The target is the siderophore synthetase phosphopantetheinyl transferase subunit from an unclassified Alistipes, possibly just one domain of it.

Target sequence: MPLIYRSELPNGLIALWKIDESETELRSLCTPQERIYASERLTTGNRRKEWLAWHALLHETTSQAETGYDPNGAPVLKSGEYIGVSHTKGYAAVIIAKTPCAVDIELRNRNFLKAAPKYLSPDERQRFGTEGDLPGKIWCAKETLYKWARIPETDFLRDIRIDAVDPVYGTLRGTIREYGVTLQDCSNETLFMIYCFGNRIPERENR

Starting nanobody (VHH), numbered sequentially along the chain like the target: DVQLVESGGGLVQPGGSLRLSCAASESNGFYPPMAWYRQGPGEQRELVAVISYEGLTRYADSVKGRFTISRDNAKNMVYLLMSNLRPEDTAVYYCNRILHVPWGQGTQVTVSS

Computed backbone of the complex, before any changes:
Amino acid sequence: MPLIYRSELPNGLIALWKIDESETELRSLCTPQERIYASERLTTGNRRKEWLAWHALLHETTSQAETGYDPNGAPVLKSGEYIGVSHTKGYAAVIIAKTPCAVDIELRNRNFLKAAPKYLSPDERQRFGTEGDLPGKIWCAKETLYKWARIPETDFLRDIRIDAVDPVYGTLRGTIREYGVTLQDCSNETLFMIYCFGNRIPERENR
Amino acid sequence: DVQLVESGGGLVQPGGSLRLSCAASESNGFYPPMAWYRQGPGEQRELVAVISYEGLTRYADSVKGRFTISRDNAKNMVYLLMSNLRPEDTAVYYCNRILHVPWGQGTQVTVSS
């Protein structure tokens, strides 16, 4: 079951791949250049499979799947559209959009509370609690905001906050420095999966 | 691709009831929030009801107390039970995920004496 989720968005798409394939099977879904890169630059089998999987995902979802990397090592599309990538054990996700975008996926069974002092402010702990799914979703949302904004030297406690959660619509509102955006929660029983897209507009103007 | 197929519409008299169904293709354990929308003649599409994966719901004011949204996650089905129907409920009804751009064909509900 390679491609397990795809959604067309107002200015792009988001998709999720479950990695059930062998490395050999994944390589057959990739270009010769991608196969060479994976062999020469990626040293562990899991890292190779994840990298090959999100490239296979690109080829399945867009005709303009050629990638490169920016000076900070983040993937870019040669088409000029924005791309966000996230992977974890057994899964890879991609978001493509005409505006800055990001996605983060995390396994639900990870111990998010162990790291909570590094990413949950006292205010957020009081407002959202430390029980259930919210710590993991907030971690995932803050990772997504960090990748979306691409601001160097960002501190998760000081510089990123979650302002609101709407569990009915599956949204969060978050702010990184002066920029705000609505994030979409499309998590399932196995993963937290959170994404956003939009131009970086200062929160005073974005209201 | 996820495909959304709406059914259960029809012609009904004022005060009557209908149950709409929405079949989503297999998501392999992926269960986003789902919503019913409607679009009347010459009108913009409007949100009618939304249900989270966990079953939390919210309704438009115009349908509160008359409509009930529900879901069966094991079958990838979403339902809208419409009671005490009024002529202004006449519309094509659509189900979708929040922000998903492609729409199904919808199902026509006509409330007329």

Every structure and every effect of a sequence change described here is a computed prediction, not a measurement.

The first candidate makes the replacements L56->F/L99->G in the binder and, per the model, probably impairs recognition of the target. In CDR2, L56 rests against target P167, whereas phenylalanine only grazes target V168. In CDR3, glycine gives up leucine's packing against target Q184, and elsewhere binder D1 loses its salt bridge to target R6. With both changes made together, neither can be singled out. The starting sequence remains the working design.

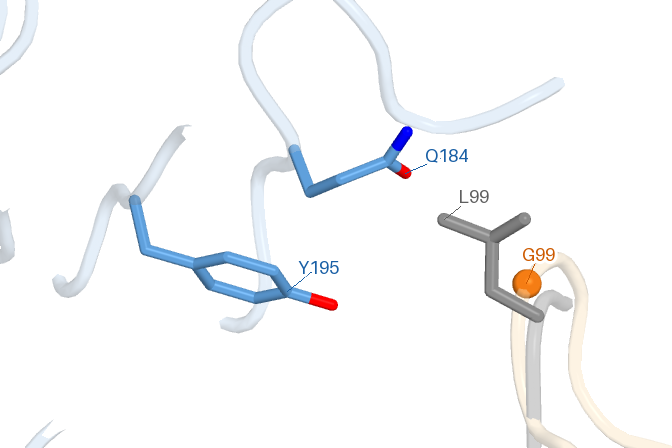
Binder L99->G beside target Q184 and Y195, with the old side chain gray, the new one orange and target residues blue. Dashes in these pictures mark polar contacts in a single prediction; the text goes by what most predictions agree on, which may be fewer bonds.

On its own, L56->F within the binder's CDR2 is predicted to disfavor binding. The ring lies against target P167 as leucine does, yet the distant salt bridge from binder D1 to target R6 is again lost. A larger, stiffer side chain may alter how the nanobody sits, even though both residues are hydrophobic. Leucine stays.

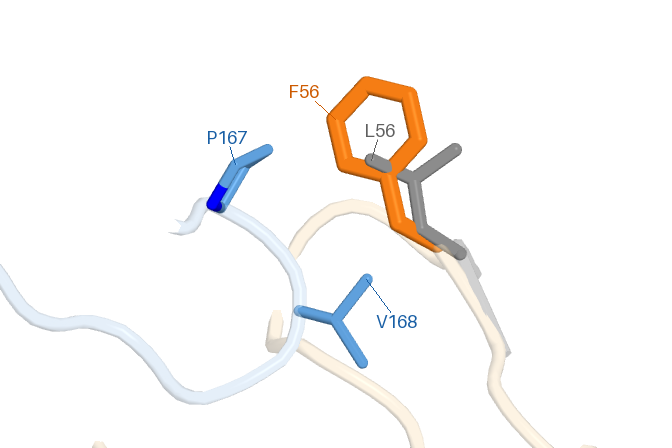
Binder L56->F with target P167 and V168.

N28->T/T57->S probably makes no difference to predicted binding. In CDR1, threonine keeps asparagine's contact with target I4 but not the one with target M1. In CDR2, position 57 only brushes target V168, with or without threonine's methyl group. Little changes at the interface, and the pair is not carried forward.

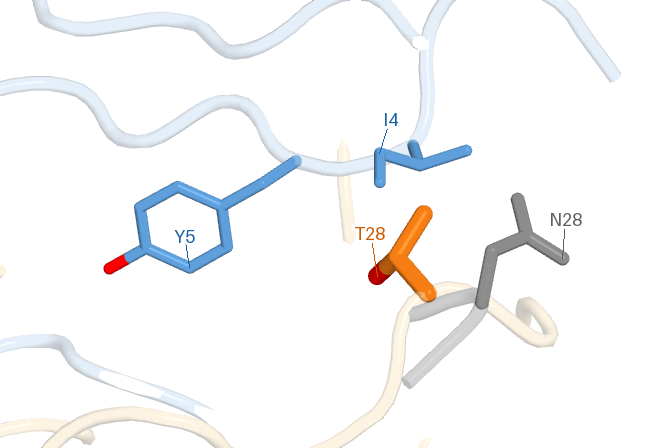
Binder N28->T near target I4 and Y5, with the old binder laid onto the new pose.

The sequence containing S27->I is expected to bind the target far more loosely. This CDR1 serine makes only glancing contact with target I4, and with isoleucine the model cannot place the binder reliably. There are thus no new contacts to explain so large a drop, and the working design keeps serine.

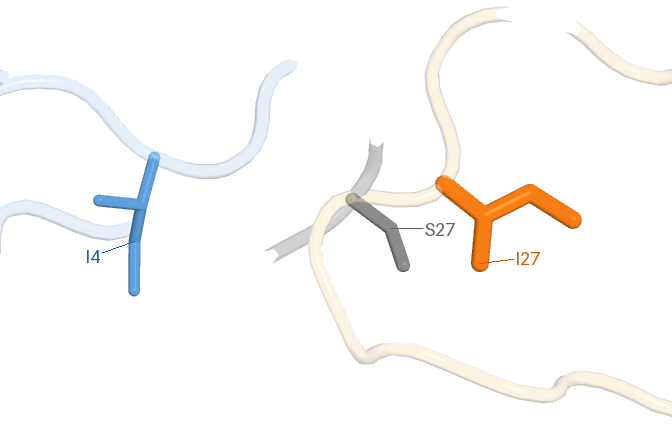
Binder S27->I next to target I4.

I'd call P102->S neutral for predicted binding. The CDR3 proline leans on target E8, while serine finds no lasting partner, and the salt bridge between binder D1 and target R6 disappears too. That bridge is lost here at no evident cost, so its loss alone is unlikely to explain the L56->F result. Proline is retained.

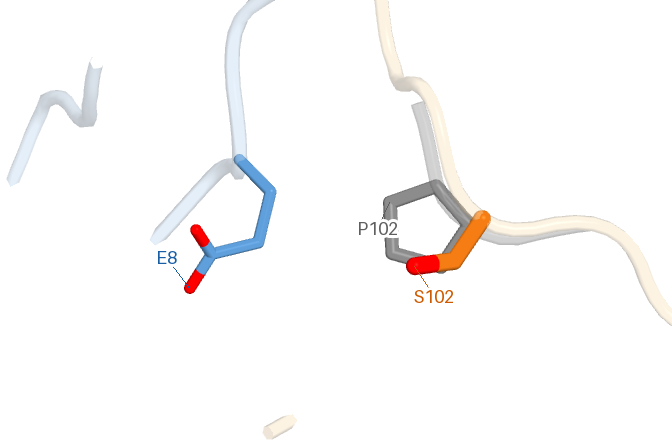
Binder P102->S beside target E8.

The predicted effect of R97->I on affinity is beneficial. In CDR3, arginine lies against target Y5 and hydrogen-bonds both to it and to the backbone of target R6; isoleucine hardly reaches Y5. However, binder V2 now settles against Y5 and forms a backbone hydrogen bond with R6, while binder Y53 meets target E189. Removing the long, charged side chain plausibly lets other parts of the binder approach this target strand. This candidate becomes the working design.

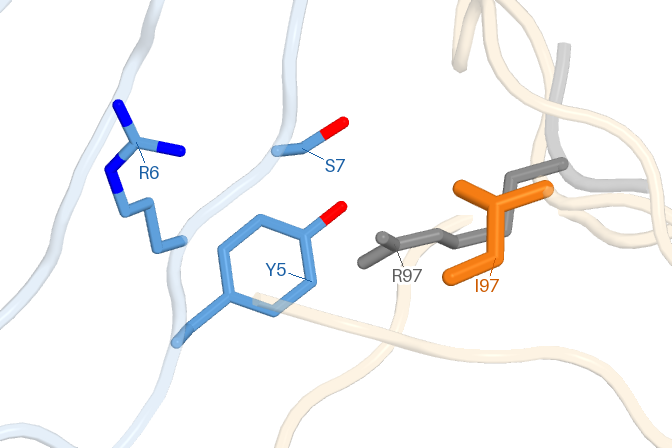
Binder R97->I with target Y5, R6 and S7.

Per the model, S27->L probably leaves recognition of the target intact. Serine skims target I4, and leucine skims both I4 and Y5. Elsewhere, binder Y53 and H100 lose their packing against target E189 and S7, and binder E54 loses a salt bridge to target K137. Leucine may suit the loop better than isoleucine, which branches next to the backbone, but the two are tried in different working designs. The replacement is not kept.

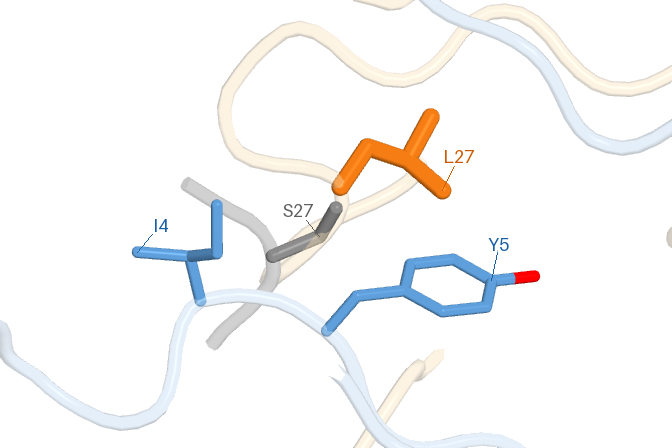
Binder S27->L near target I4 and Y5.

Taken alone, T57->S within CDR2 has a neutral influence on modelled binding. Both small hydroxyl side chains make only faint contact with target V168, so the methyl group that distinguishes them appears to contribute little. The working design is unchanged.

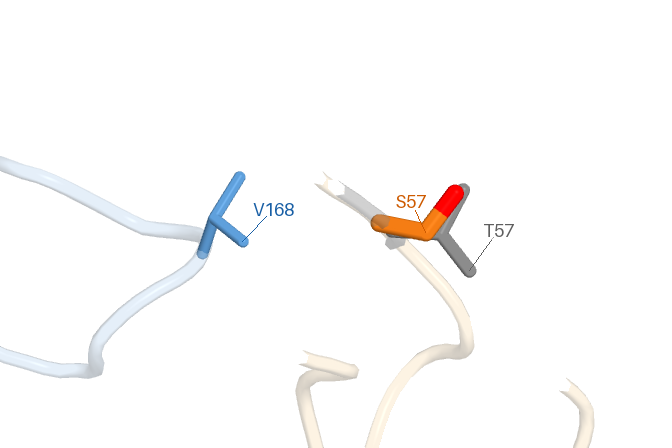
Binder T57->S next to target V168.

G29->W probably impairs binding, according to the prediction. The CDR1 glycine lightly touches target N188 and E189, whereas tryptophan presses against target Y5. Binder Y31 gains contact with N188, but binder V2 and F30 both leave Y5, and V2 loses its backbone hydrogen bond to target R6. The bulky indole seems to win its contact by displacing others. Glycine stays.

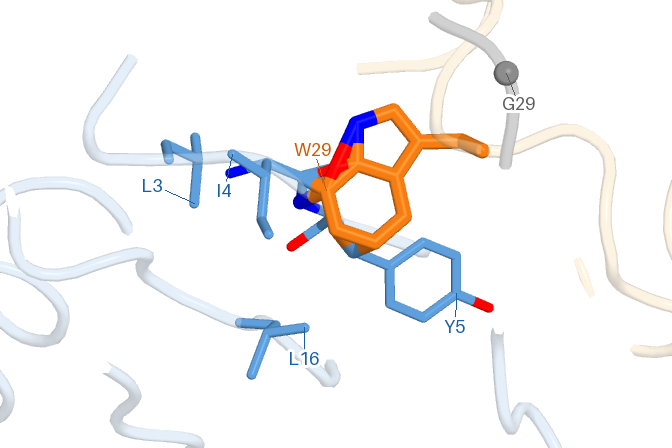
Binder G29->W among target L3, I4, Y5 and L16, with the old binder laid onto the new pose.

The sequence containing R58->K is predicted to bind more loosely. This CDR2 arginine forms a salt bridge with target D166 and lies along target V168 and Y169; lysine keeps only the Y169 contact. Preserving the positive charge does not preserve the fit, perhaps because lysine covers this loop less well. The candidate is set aside.

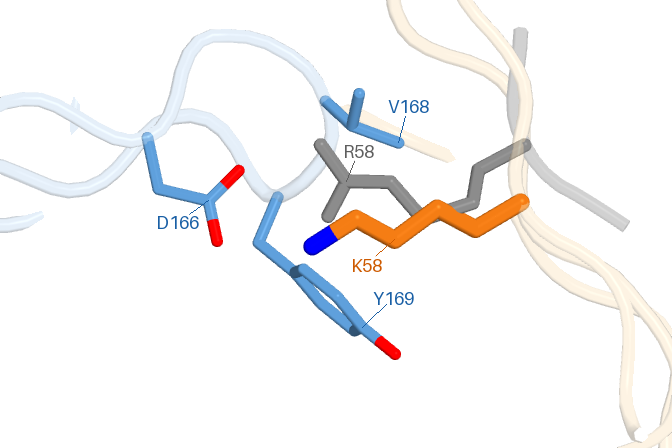
Binder R58->K with target D166, V168 and Y169.

I'd call T57->S/L99->G a predicted winner for binding the target. Position 57 still just brushes target V168. Leucine 99 sits against target Q184 and Y195, while glycine only skims Y195 and the stretch from S7 to P10. The gains appear in CDR1: binder N28 moves from target I4 to Y5 and hydrogen-bonds to the R6 backbone, and binder G29 forms a backbone hydrogen bond with I4. Binder V2 gives up its hold on Y5 and R6.

Because T57->S alone is neutral in the same working design, L99->G is the likelier cause, perhaps by making room for the binder to resettle. Its earlier appearance differs both in including L56->F and in preceding R97->I. Both replacements enter the working design.

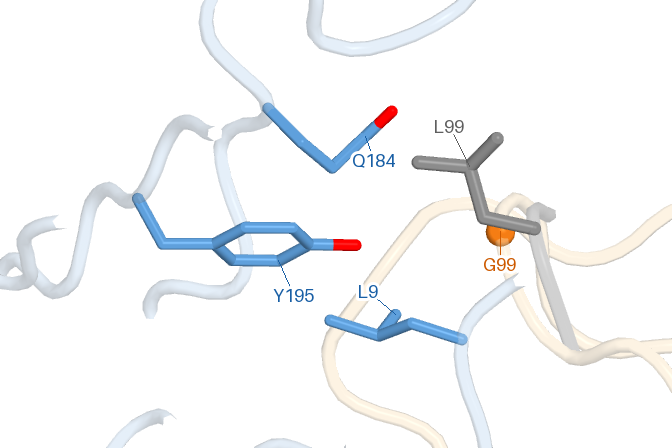
Binder L99->G beside target L9, Q184 and Y195.

In this new setting, the expected effect of L56->F on affinity is strongly detrimental. The side chain trades target P167 for V168. Binder V2 returns to target Y5, but the newly formed contacts of binder N28 and G29 with the target's I4 to R6 segment are lost. As before, a ring here seems to disturb distant parts of the interface, and leucine is retained.

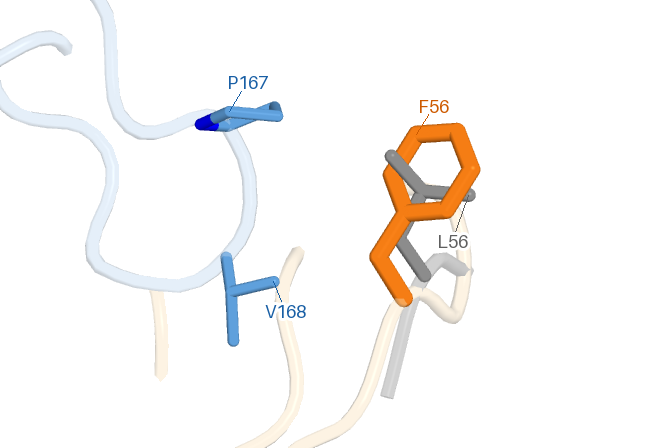
Binder L56->F near target P167 and V168.

Per the model, R58->F probably impairs recognition of the target severely. Arginine pairs with target D166 and contacts target V168, while the phenylalanine candidate yields no trustworthy arrangement of the complex. A rigid ring may fit poorly against this loop, though there are no contacts to confirm it. The replacement is dropped.

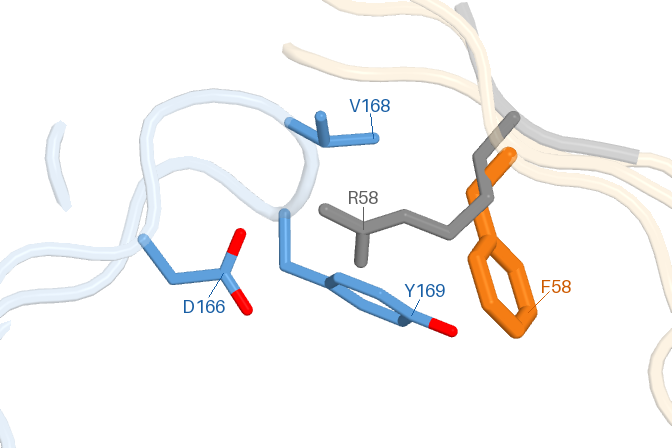
Binder R58->F with target D166, V168 and Y169.

Y31->S within the binder's CDR1 heavily disfavors binding in the model. In the working design, tyrosine nestles among target I4, Y5, L16, C186 and N188, linking segments far apart in sequence. Serine merely grazes target S187, and the hydrogen bonds from binder N28 and G29 vanish as well. The aromatic ring probably both fills this patch and steadies its own loop. Tyrosine stays.

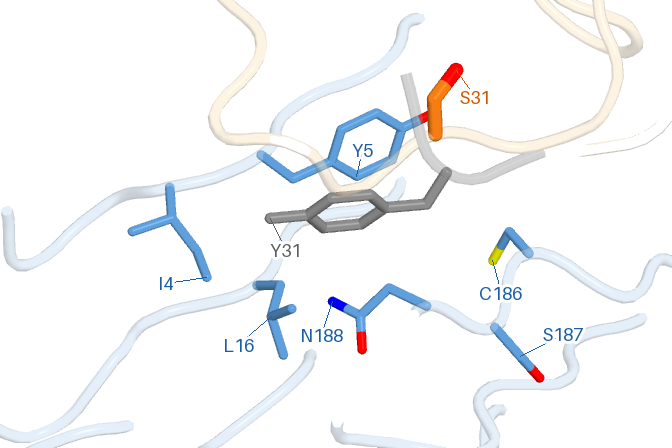
Binder Y31->S among target I4, Y5, L16, C186, S187 and N188.

R58->T probably improves binding, as computed. Threonine gives up arginine's salt bridge to target D166, keeps the contact with target V168 and adds one with Y169, while binder V2 comes to rest against target R6. The salt bridge is therefore dispensable in the model. Taken with lysine and phenylalanine, this suggests that a compact fit against V168 and Y169 can make up for losing it, where a long chain or large ring does not. Threonine joins the working design.

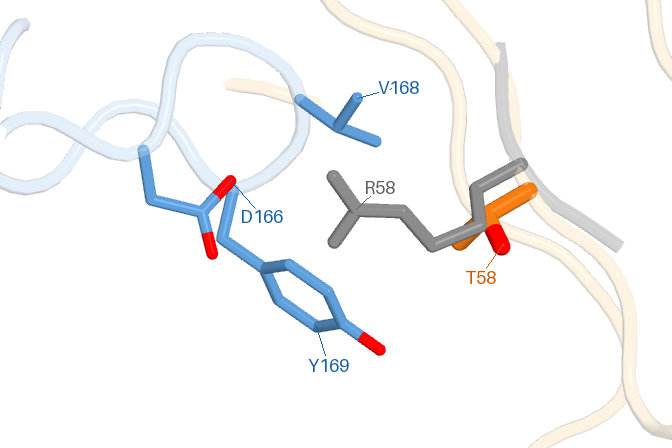
Binder R58->T beside target D166, V168 and Y169.

The sequence containing Y53->W/G99->L is modelled as binding much more loosely. In CDR2, tyrosine contacts target N188 and hydrogen-bonds to E189; tryptophan, which lacks the hydroxyl, only skims target R108 and K137. The restored leucine lies against target P10, Q184 and F197. Binder V2 regains its hold on target Y5 and the R6 backbone as binder N28 leaves Y5, partly undoing the earlier rearrangement. Either replacement or both could be responsible, and neither is kept.

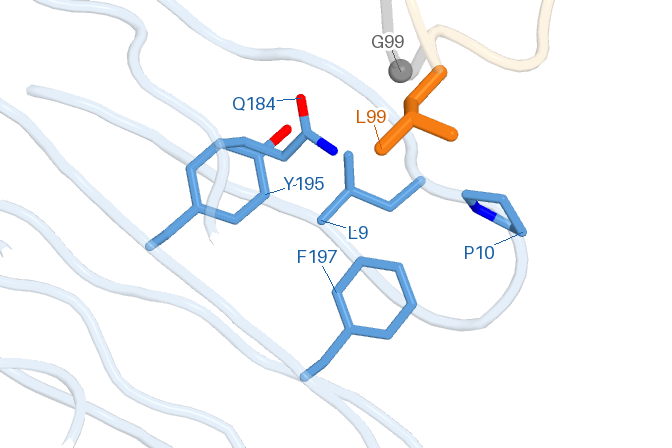
Binder G99->L with target L9, P10, Q184, Y195 and F197.

I'd call N28->D/V101->T a loser by a wide margin for predicted binding. Binder N28 engages target Y5 and the R6 backbone, while V101 in CDR3 pairs its backbone with target E8 and rests on L9 and P10. The model finds no dependable placement for this candidate. Aspartate's side chain lacks asparagine's hydrogen-bond donor, and threonine brings a hydroxyl to a nonpolar contact, but their effects cannot be separated. The working design stands.

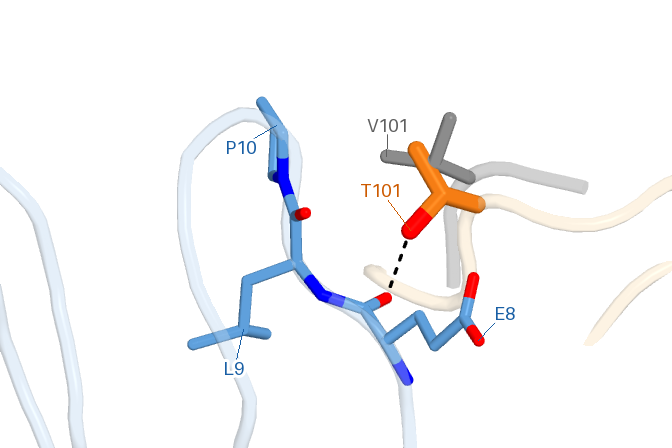
Binder V101->T near target E8, L9 and P10.

The best design overall carries T57->S/R58->T/R97->I/L99->G. It is predicted to bind far better than the starting nanobody, and its interface is modelled with confidence.

Final sequence: DVQLVESGGGLVQPGGSLRLSCAASESNGFYPPMAWYRQGPGEQRELVAVISYEGLSTYADSVKGRFTISRDNAKNMVYLLMSNLRPEDTAVYYCNIIGHVPWGQGTQVTVSS

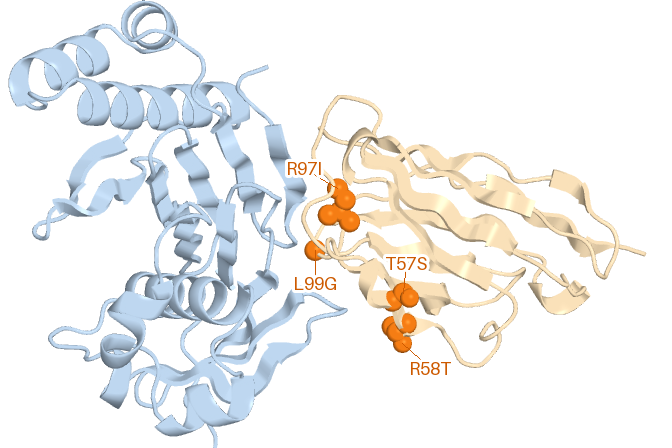
The whole final complex, with the target pale blue, the binder pale orange and side chains that differ from the start as orange spheres.

The predictions favor a binder that lies close along the target's I4 to P10 stretch and hydrogen-bonds to its backbone, here through binder N28, G29, H100 and V101. That fit goes with asparagine at 28, glycine at 29 and a nonpolar valine at 101. It also seems to benefit from less bulk in CDR3, with isoleucine at 97 and probably glycine at 99, even though these make less direct contact than the residues they replace. Nearby, the model favors an aromatic side chain at binder position 31, spanning target Y5, C186 and N188. Binder Y53 adds a hydrogen bond to target E189, though its contribution is never isolated.

At the target's P167 to Y169 loop, the predictions favor modest side chains that pack closely: leucine at binder position 56 and threonine at 58, alongside binder P33, L47, V50 and S52. Binder positions 57 and 102 tolerate serine where tried. The choices to avoid in the binder are phenylalanine at 56 or 58, lysine at 58, tryptophan at 29, isoleucine at 27 and serine at 31, as well as the pairs Y53->W/G99->L and N28->D/V101->T. Across this surface, the predictions favor side chains that leave room for the binder's CDR1 to meet the target strand.